# Side-chain replacements in a minibinder against the ferric uptake regulation protein

The target was the ferric uptake regulation protein of *Synechococcus elongatus*: MTYTAASLKAELNERGWRLTPQREEILRVFQNLPAGEHLSAEDLYNHLLSRNSPISLSTIYRTLKLMARMGLLRELDLAEDHKHYELNQPLKHHHHLICVSCSKTIEFKSDSVLKIGAKTSEKEGYHLLDCQLTIHGVCPTCQRSLV

The starting design was a 65-residue minibinder: MEITIPVSPSESYLSSYKKILRKTKGKNKNSQEIIAKLLLKVRRISKKINPSPVTYITLRIRMVR

Computed backbone of the complex, before any changes:
Amino acid sequence: MTYTAASLKAELNERGWRLTPQREEILRVFQNLPAGEHLSAEDLYNHLLSRNSPISLSTIYRTLKLMARMGLLRELDLAEDHKHYELNQPLKHHHHLICVSCSKTIEFKSDSVLKIGAKTSEKEGYHLLDCQLTIHGVCPTCQRSLV
Amino acid sequence: MEITIPVSPSESYLSSYKKILRKTKGKNKNSQEIIAKLLLKVRRISKKINPSPVTYITLRIRMVR
């Protein structure tokens, strides 16, 4: 399956969702992120402000949540107060191990998690959008500092 | 549908399993069992990676009809 700009727009229109210029600009920011990077709503706000394309924080929150519901973005629950977002790449699913002390994050993959998510979705009559595993623990460095 | 289950690895196996079943109450039994088995497998992996206490594990599955 190939995701061109035209095929993505057509797919979204079938779902009753319009890819407005503002929404397209936000999606482009995520498309241009370096691998492994993610943004909070505030990060995105500051990024757009620095490029003279300001979008209100409330609009950004609503747009990010919509894009996550649509499956365009992954919503990440890391050790921070706010959710983070990244581009959803279904063939590149990864999970996170995060240190609750220093916030160090390690990505890992697991076919077992993806396989169970797919099986559960099929049994319930759903289309799988995302399957995330996050392990919250203490990294070896922080363990040594607990003295 | 979104399922988030915080499970402490310091709990006993039976206590963790009961907690998973309570958090997934209202799902069909096959889905509950699959999710519970996944979370327990991940708990074992987490203990190998970090033998000090892991504070919790979250599993998020998002799907649409």
């Amino acid at each position: 399956m190939t995701y061109t700009a035209a095929s993505l727009k057509a797919e979204l229109n079938e779902r009753g969702w319009r890819l407005t210029p503002q929404r397209e600009e936000i999606l482009r920011v995520f498309q241009n992120l370096p691998a492994g990077e993610h943004l909070s709503a505030e990060d995105l706000y500051n990024h757009l402000l620095s490029r003279n394309s300001p979008i209100s924080l409330s609009t950004i929150y609503r747009t990010l949540k919509l894009m996550a519901r649509m499956g365009l973005l992954r919503e990440l629950d890391l050790a921070e107060d706010h959710k983070h977002y990244e581009l959803n790449q279904p063939l590149k699913h990864h999970h996170h191990l995060i240190c609750v002390s220093c916030s160090k994050t390690i990505e890992f993959k697991s076919d077992s998690v993806l396989k169970i998510g797919a099986k559960t979705s099929e049994k319930e009559g759903y289309h799988l959008l995302d399957c995330q595993l996050t392990i919250h623990g203490v990294c070896p460095t922080c363990q040594r500092s607990l003295v | 549908m979104e399922i988030t289950i915080p499970v402490s690895p310091s709990e006993s196996y039976l206590s963790s399993y009961k907690k998973i079943l309570r958090k997934t109450k209202g799902k069909n039994k096959n889905s509950q069992e699959i999710i519970a088995k996944l979370l327990l497998k991940v708990r074992r992996i987490s203990k190998k990676i970090n033998p000090s206490p892991v504070t919790y594990i979250t599993l998020r599955i998002r799907m649409v009809r």

The site comprised the target's H127–G137 strand, its S112–E124 helix and nearby residues, including A68, E75 and V100. All structures and binding effects described here were computed, not measured. Each step modified the template, meaning the best design up to that point. Residues belong to the binder unless assigned to the target.

## Step 1: N28S+T55K+I61M

N28 lay in a loop, and T55 and I61 in the second strand. Their partners were unknown because the starting design could not be placed reliably on the target. Swapping in N28S+T55K+I61M was predicted to leave an about equally good binder. The variant also lacked a dependable pose, and the template was kept.

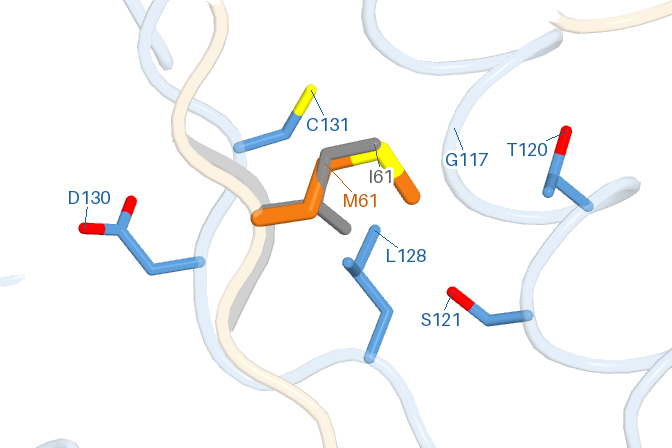
I61M with target G117, T120 and C131; in the close-ups, old side chains are gray, new ones orange and target residues blue. These views use one predicted model apiece and draw its polar contacts as dashes; the text follows the consensus of the predictions, so the two can differ.

## Step 2: L38M+K41S+R65L

These replacements altered L38 and K41 in the second helix and the terminal R65, none with assignable contacts. With them in place, predicted binding probably fell. The placement remained too uncertain to suggest a cause.

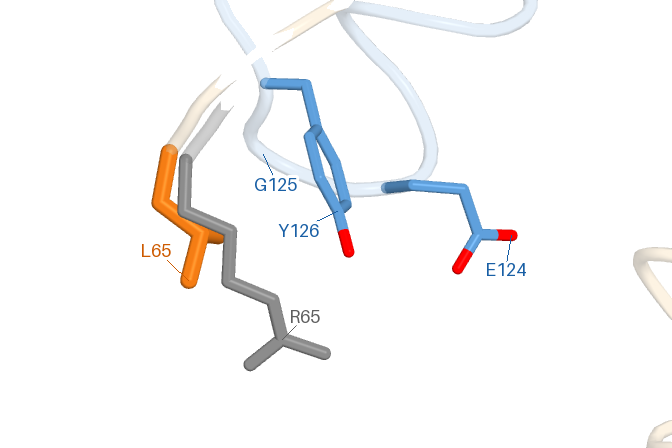
R65L with target E124, G125 and Y126.

## Step 3: I34D+I61M

An acid replaced I34 in the second helix, alongside methionine at 61; neither isoleucine had a known partner. Taken as a pair, the replacements appeared neutral for modelled binding. Again, no trustworthy interface emerged.

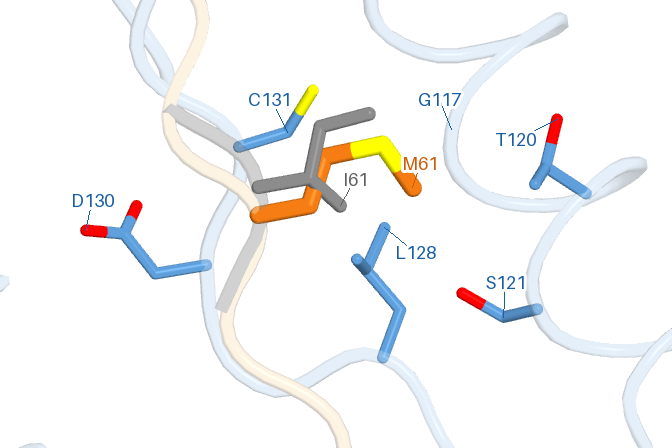
I61M with target G117, T120, L128 and C131.

## Step 4: S52N+R60K

Loop residue S52 and strand residue R60, both without defined contacts, received chemically similar side chains. Predicted affinity for the target was roughly maintained. With the binder still unplaced, this said little about either position.

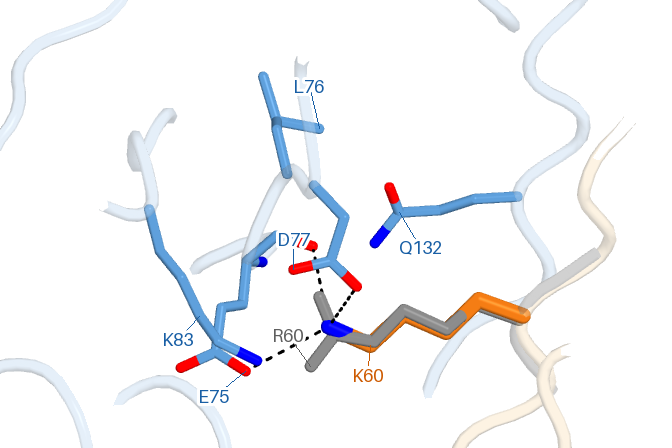
R60K with target E75, D77, K83 and Q132.

## Step 5: K27L+S46L

Leucines replaced K27 in a loop and S46 in the second helix, whose partners were likewise undefined. Owing to K27L+S46L, the modelled interaction was greatly reinforced, and the variant became the template.

The binder now adopted a defined pose, with L27 against target E124 and L46 against target I135. Leucine could plausibly cover the nonpolar I135 better than serine, while L27 may have rested on the aliphatic part of the glutamate. Their separate contributions were not resolved.

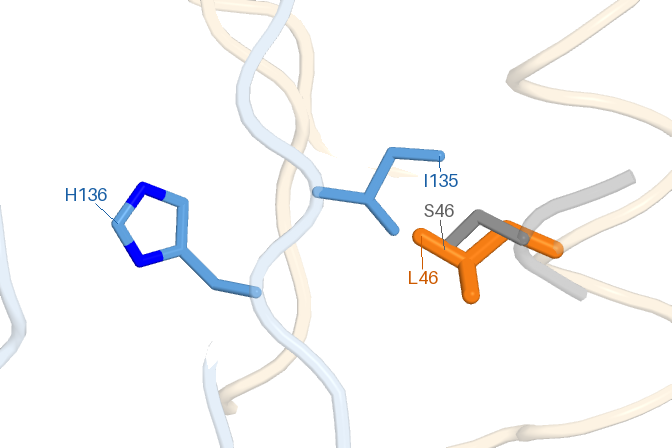
S46L with target I135 and H136, the old binder superimposed on the new pose.

## Step 6: L59Q+R60K+V64W

In the second strand, L59 lay against target L133 and V64 against target L129, while R60 formed a salt bridge with target E75 and a hydrogen bond to its backbone. Swapping in L59Q+R60K+V64W gave a weaker predicted binder.

K60 kept its backbone pairing with target Q132 but lost target E75. Q59 still touched target L133 and bonded to the backbone of target Q132, and W64 added packing on target H127. Losing the arginine contacts or placing an amide against leucine may have outweighed these additions.

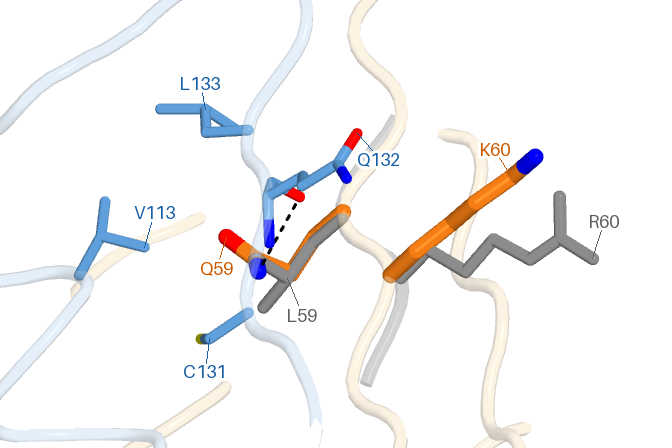
R60K+L59Q with target V113, Q132 and L133, the old binder superimposed on the new pose.

## Step 7: L27N+L38F+V54F

In the template, L27 touched target E124, L38 met target V113 and I116, and loop residue V54 rested on target V100. With all three replacements in place, computed binding stayed about level, and the template stood.

N27 kept its packing and added a hydrogen bond to target E124. F38 extended to target S112 and L133, whereas F54 only grazed the surface. Gains and losses may have cancelled.

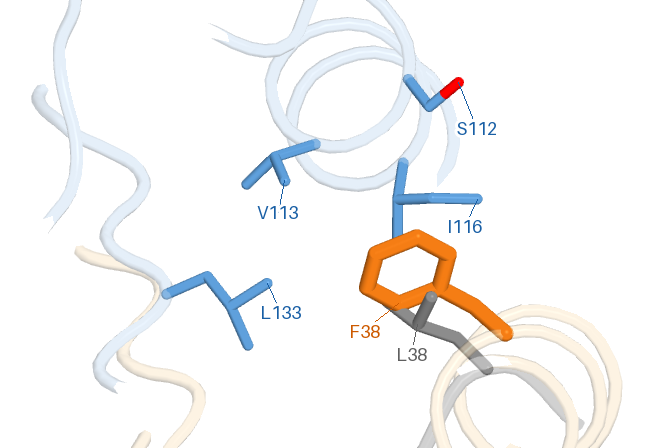
L38F with target S112, V113, I116 and L133.

## Step 8: L27S+Y56H+R62V

L27 contacted target E124, and Y56 target H136. R62 paired with the target strand at L129 and D130 and hydrogen-bonded to the backbone of target A68. Taken together, the replacements appeared to disfavor binding in the model.

The pose shifted. H56 preserved the tyrosine's contacts, but V62 lost target A68, S27 had no stable partner, and N28 exchanged its hydrogen bonds to target E124 for bonding to target Y126. A loosened hold on the end of the target helix was one possible cause.

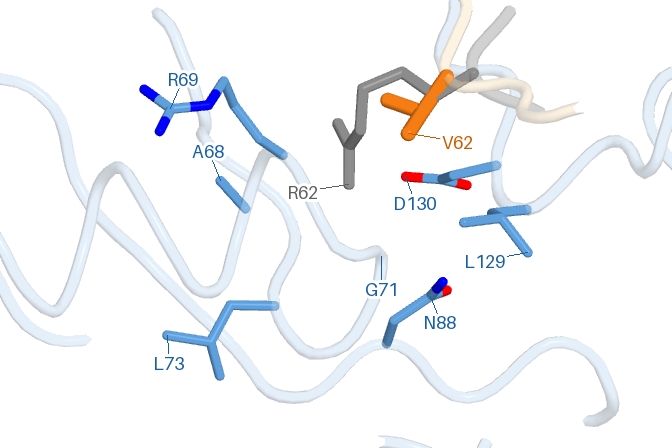
R62V with target A68, R69, L129 and D130.

## Step 9: Y56W+V64E

Y56 packed and hydrogen-bonded with target H136, while V64 paired with target H127 and lay over target L129. After Y56W+V64E, predicted affinity was essentially maintained, and the template was retained.

Both backbone pairings survived. W56 also reached target V100, although L46 lost target I135. The tolerance of such different side chains suggested that these positions worked largely through the main chain.

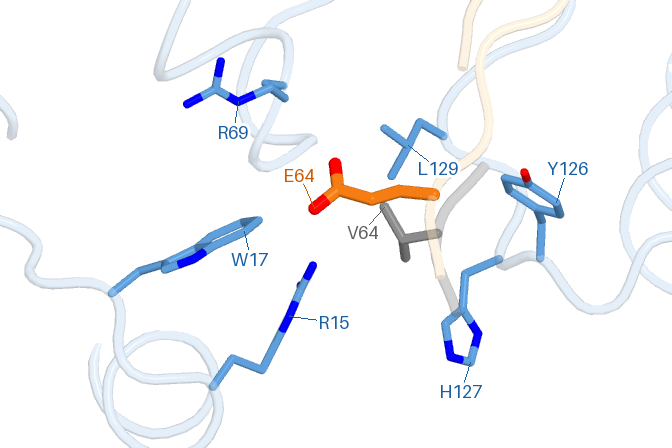
V64E with target R15, R69, H127 and L129.

## Step 10: I57V

Strand residue I57, shortened here by one carbon, made only glancing contact with target L133 and T134. As a result of I57V, the modelled interaction was probably undermined.

V57 settled against target L133, and Y56 lost its side-chain hydrogen bond to target H136. A smaller side chain may have filled the interface less well, but the contacts offered no clear explanation.

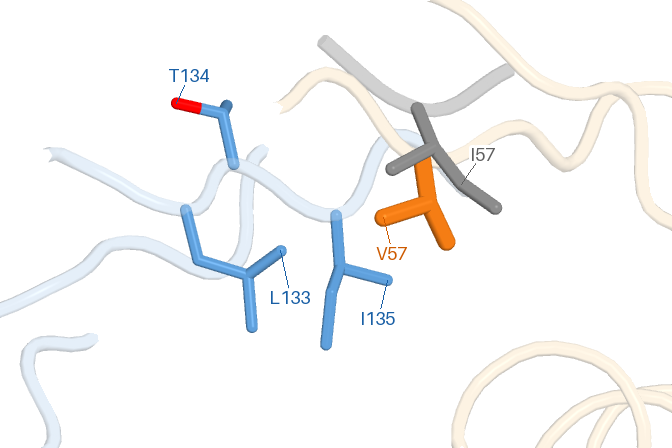
I57V with target L133, T134 and I135.

## Step 11: R62E+V64M

R62 and V64 both rested on target L129, and the arginine also reached the backbone of target A68. Introducing R62E+V64M left a binder predicted to be about as good as the template, which stayed.

E62 lost target A68 and packed on target D130, while M64 reproduced the valine's contacts. Strand pairing persisted, perhaps explaining why even a charge reversal was tolerated. Loss of the A68 bond alone was therefore unlikely to explain step 8.

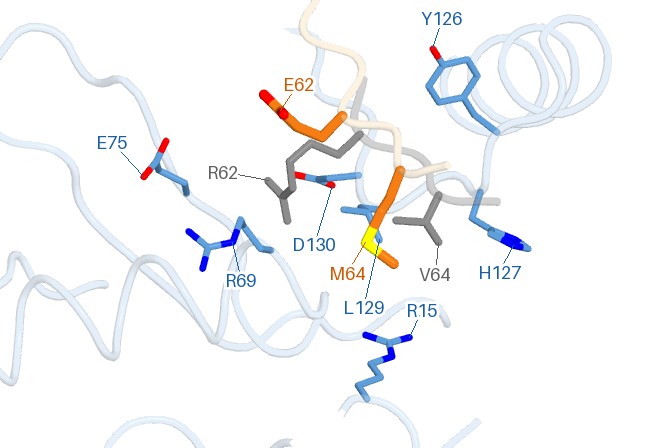
R62E+V64M with target E75, H127, L129 and D130.

## Step 12: I34D+T55K+I61M

I34 lay against target I116 and T55 against target G137, whereas I61 scarcely reached target L128, D130 and C131. With I34D+T55K+I61M in place, predicted binding rose, and all three were carried forward.

D34 formed salt bridges with target K119 and K123, K55 paired with the backbone of target H136, and M61 packed against target G117 and T120. Charge complementarity and methionine's longer reach toward the space beside a glycine were both plausible contributors, although neither was isolated. These replacements had made little difference in the combinations of steps 1 and 3, perhaps because they needed a binder that was already seated.

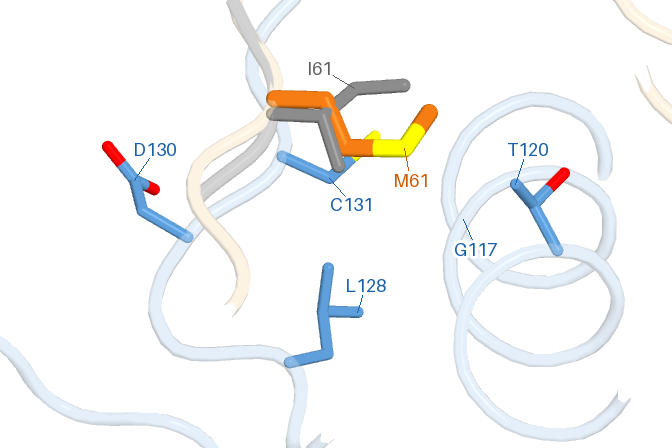
I61M with target G117, T120, L128 and C131.

## Step 13: V54M

In the new template, V54 rested against target I135, just ahead of the binder's second strand. Taken on its own, V54M appeared to disfavor computed binding.

M54 contacted target L97 instead, and R60 lost its hydrogen bond to the backbone of target E75. A compact, branched valine may have fitted beside target I135 better than a long, flexible chain.

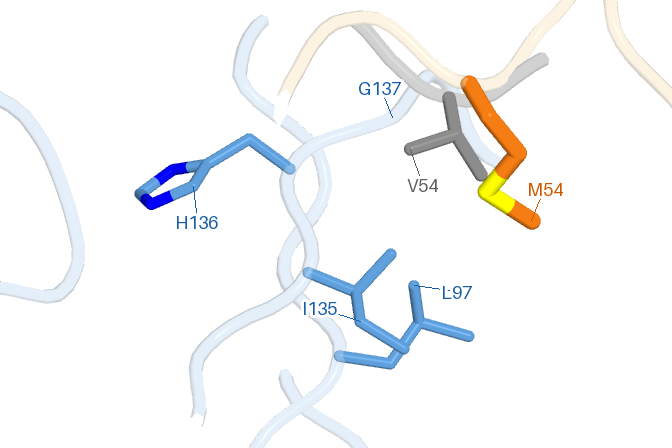
V54M with target L97, I135 and H136.

## Step 14: V54Q+R60N

Amides replaced V54, the neighbor of target I135, and R60, the salt-bridge partner of target E75. Predicted affinity for the target worsened.

Q54 merely brushed target V100 and H136, and the short, neutral N60 kept only its backbone pairing. P53 and K55 also lost their pairing with target V138 and H136, respectively. Either fraying at this end of the strand or the missing salt bridge could have been responsible.

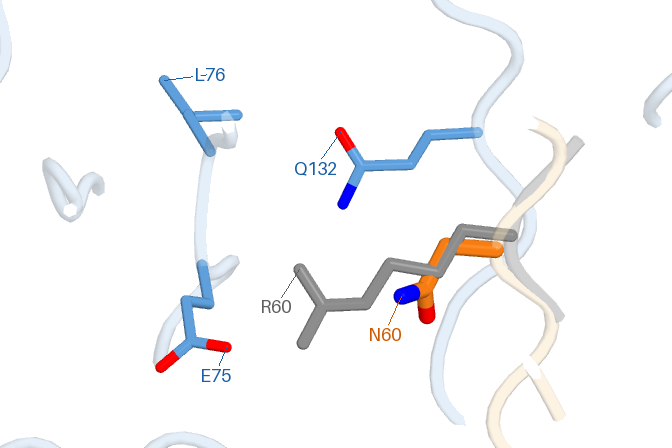
R60N with target E75, L76 and Q132.

## Step 15: L38F

L38 faced V113 and I116 of the target helix and was now replaced alone. Owing to L38F, the computed interaction was slightly reinforced, and this variant became the template.

F38 retained those partners and added target S112, while M61 gained target C131. The broader ring probably covered more of the helix, a small benefit that the accompanying replacements or the different template may have masked in step 7.

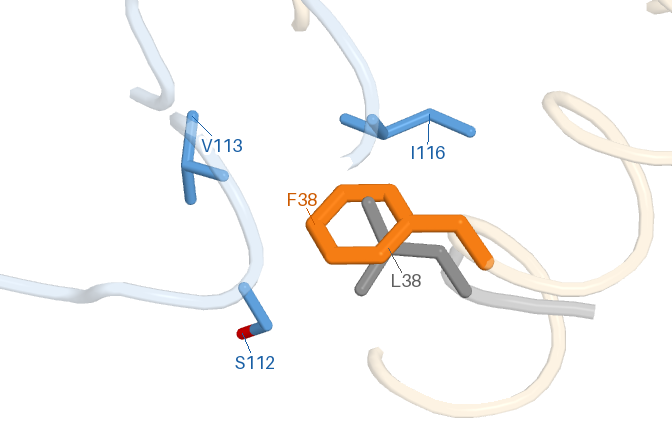
L38F with target S112, V113 and I116.

## Step 16: G26R+R62K+V64N

Loop residue G26 lay at the fringe of target E124, R62 now formed a salt bridge with target E75, and V64 covered target L129. Swapping in G26R+R62K+V64N was predicted to weaken the binder.

R26 found no lasting partner, N64 kept the valine's contacts, and K62 lost the salt bridge despite retaining its charge. L46 also parted from target I135. These losses, or the removal of a flexible loop glycine, may have accounted for the decline.

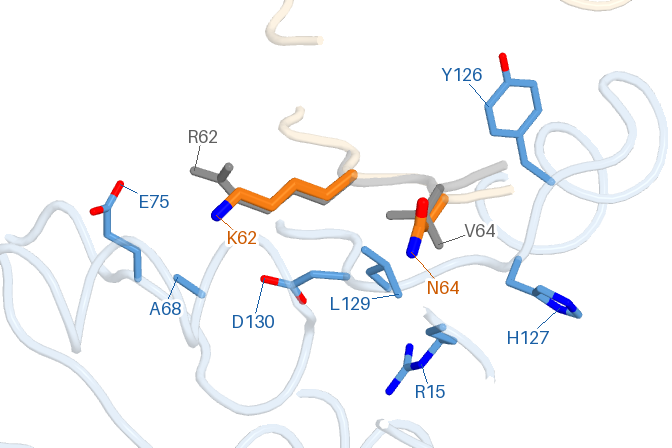
R62K+V64N with target E75, H127, L129 and D130.

## Step 17: V64I

V64, paired with target H127 and resting on target L129, was lengthened by one carbon. With V64I in place, expected binding stayed about level, and the valine was kept.

I64 made the same contacts, suggesting that extra bulk found little more to cover at this end of the strand.

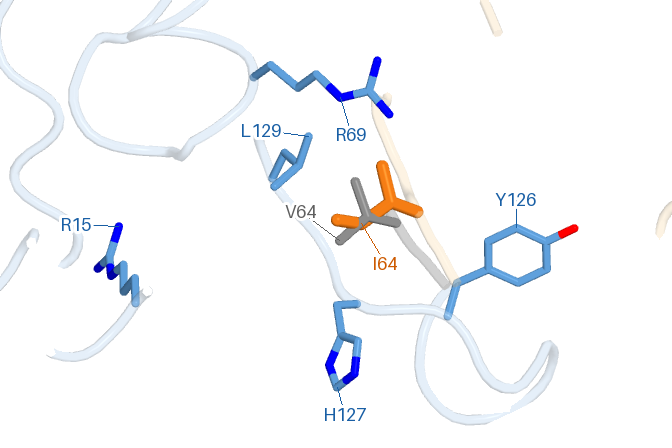
V64I with target Y126, H127 and L129.

## Step 18: T58L

T58 paired through its backbone with target T134. On its own, T58L appeared to disfavor modelled binding slightly and was not adopted.

L58 preserved the pairing but added no packing of its own. The contacts did not explain the decline, although threonine's greater preference for strands may have mattered.

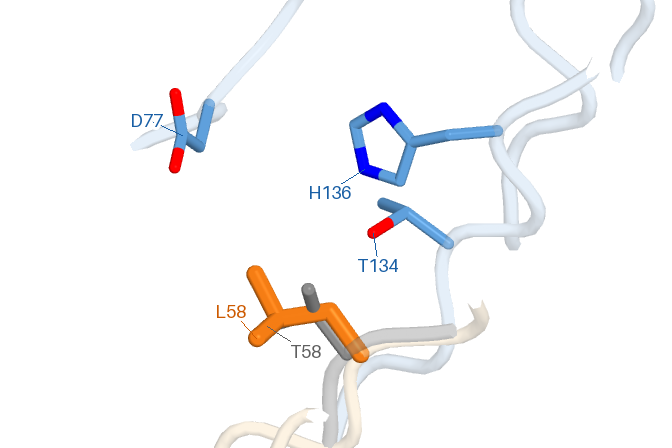
T58L with target D77, T134 and H136.

## The resulting design and the preferences of the site

The best design overall came from step 15. It carried K27L+I34D+L38F+S46L+T55K+I61M and was predicted to bind far better than the start, with moderate confidence in its interface.

Its sequence was: MEITIPVSPSESYLSSYKKILRKTKGLNKNSQEDIAKFLLKVRRILKKINPSPVKYITLRMRMVR

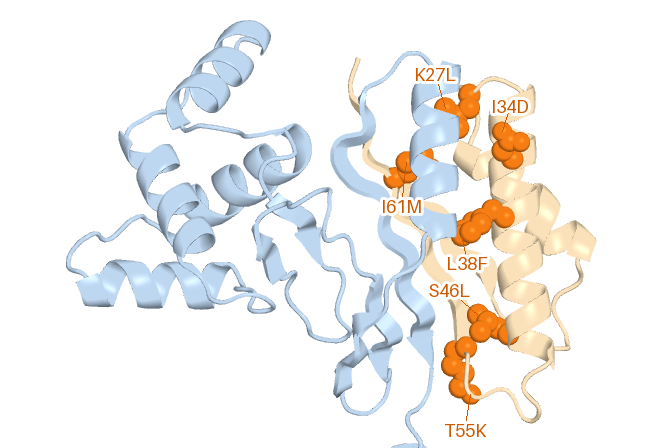
The whole final complex, with the target pale blue, the binder pale orange and side chains differing from the start as orange spheres.

The predictions favored a binder whose residues 53–64 paired backbone to backbone with the target from V138 to H127. Around target I135 they favored aliphatic side chains: L46, a compact V54 and probably the full length of I57. Against the target helix, the preferred design placed an aromatic ring at 38, methionine at 61 and an acid at 34 facing target K119 and K123, while L27, N28 and S31 engaged target E124. The largest predicted gain came from the leucines at 27 and 46 together; of the retained replacements, only L38F was assessed alone.

The predictions also favored keeping arginine within reach of target E75, more consistently at 60 than at 62, although this evidence came from combined replacements. Positions 56 and 64 accepted several alternatives without evident gain. The changes to avoid, on these computed results, were long flexible side chains at 54, leucine at 58 to a lesser degree, and combinations that gave up the salt bridge from R60 or loosened the loop beside target E124.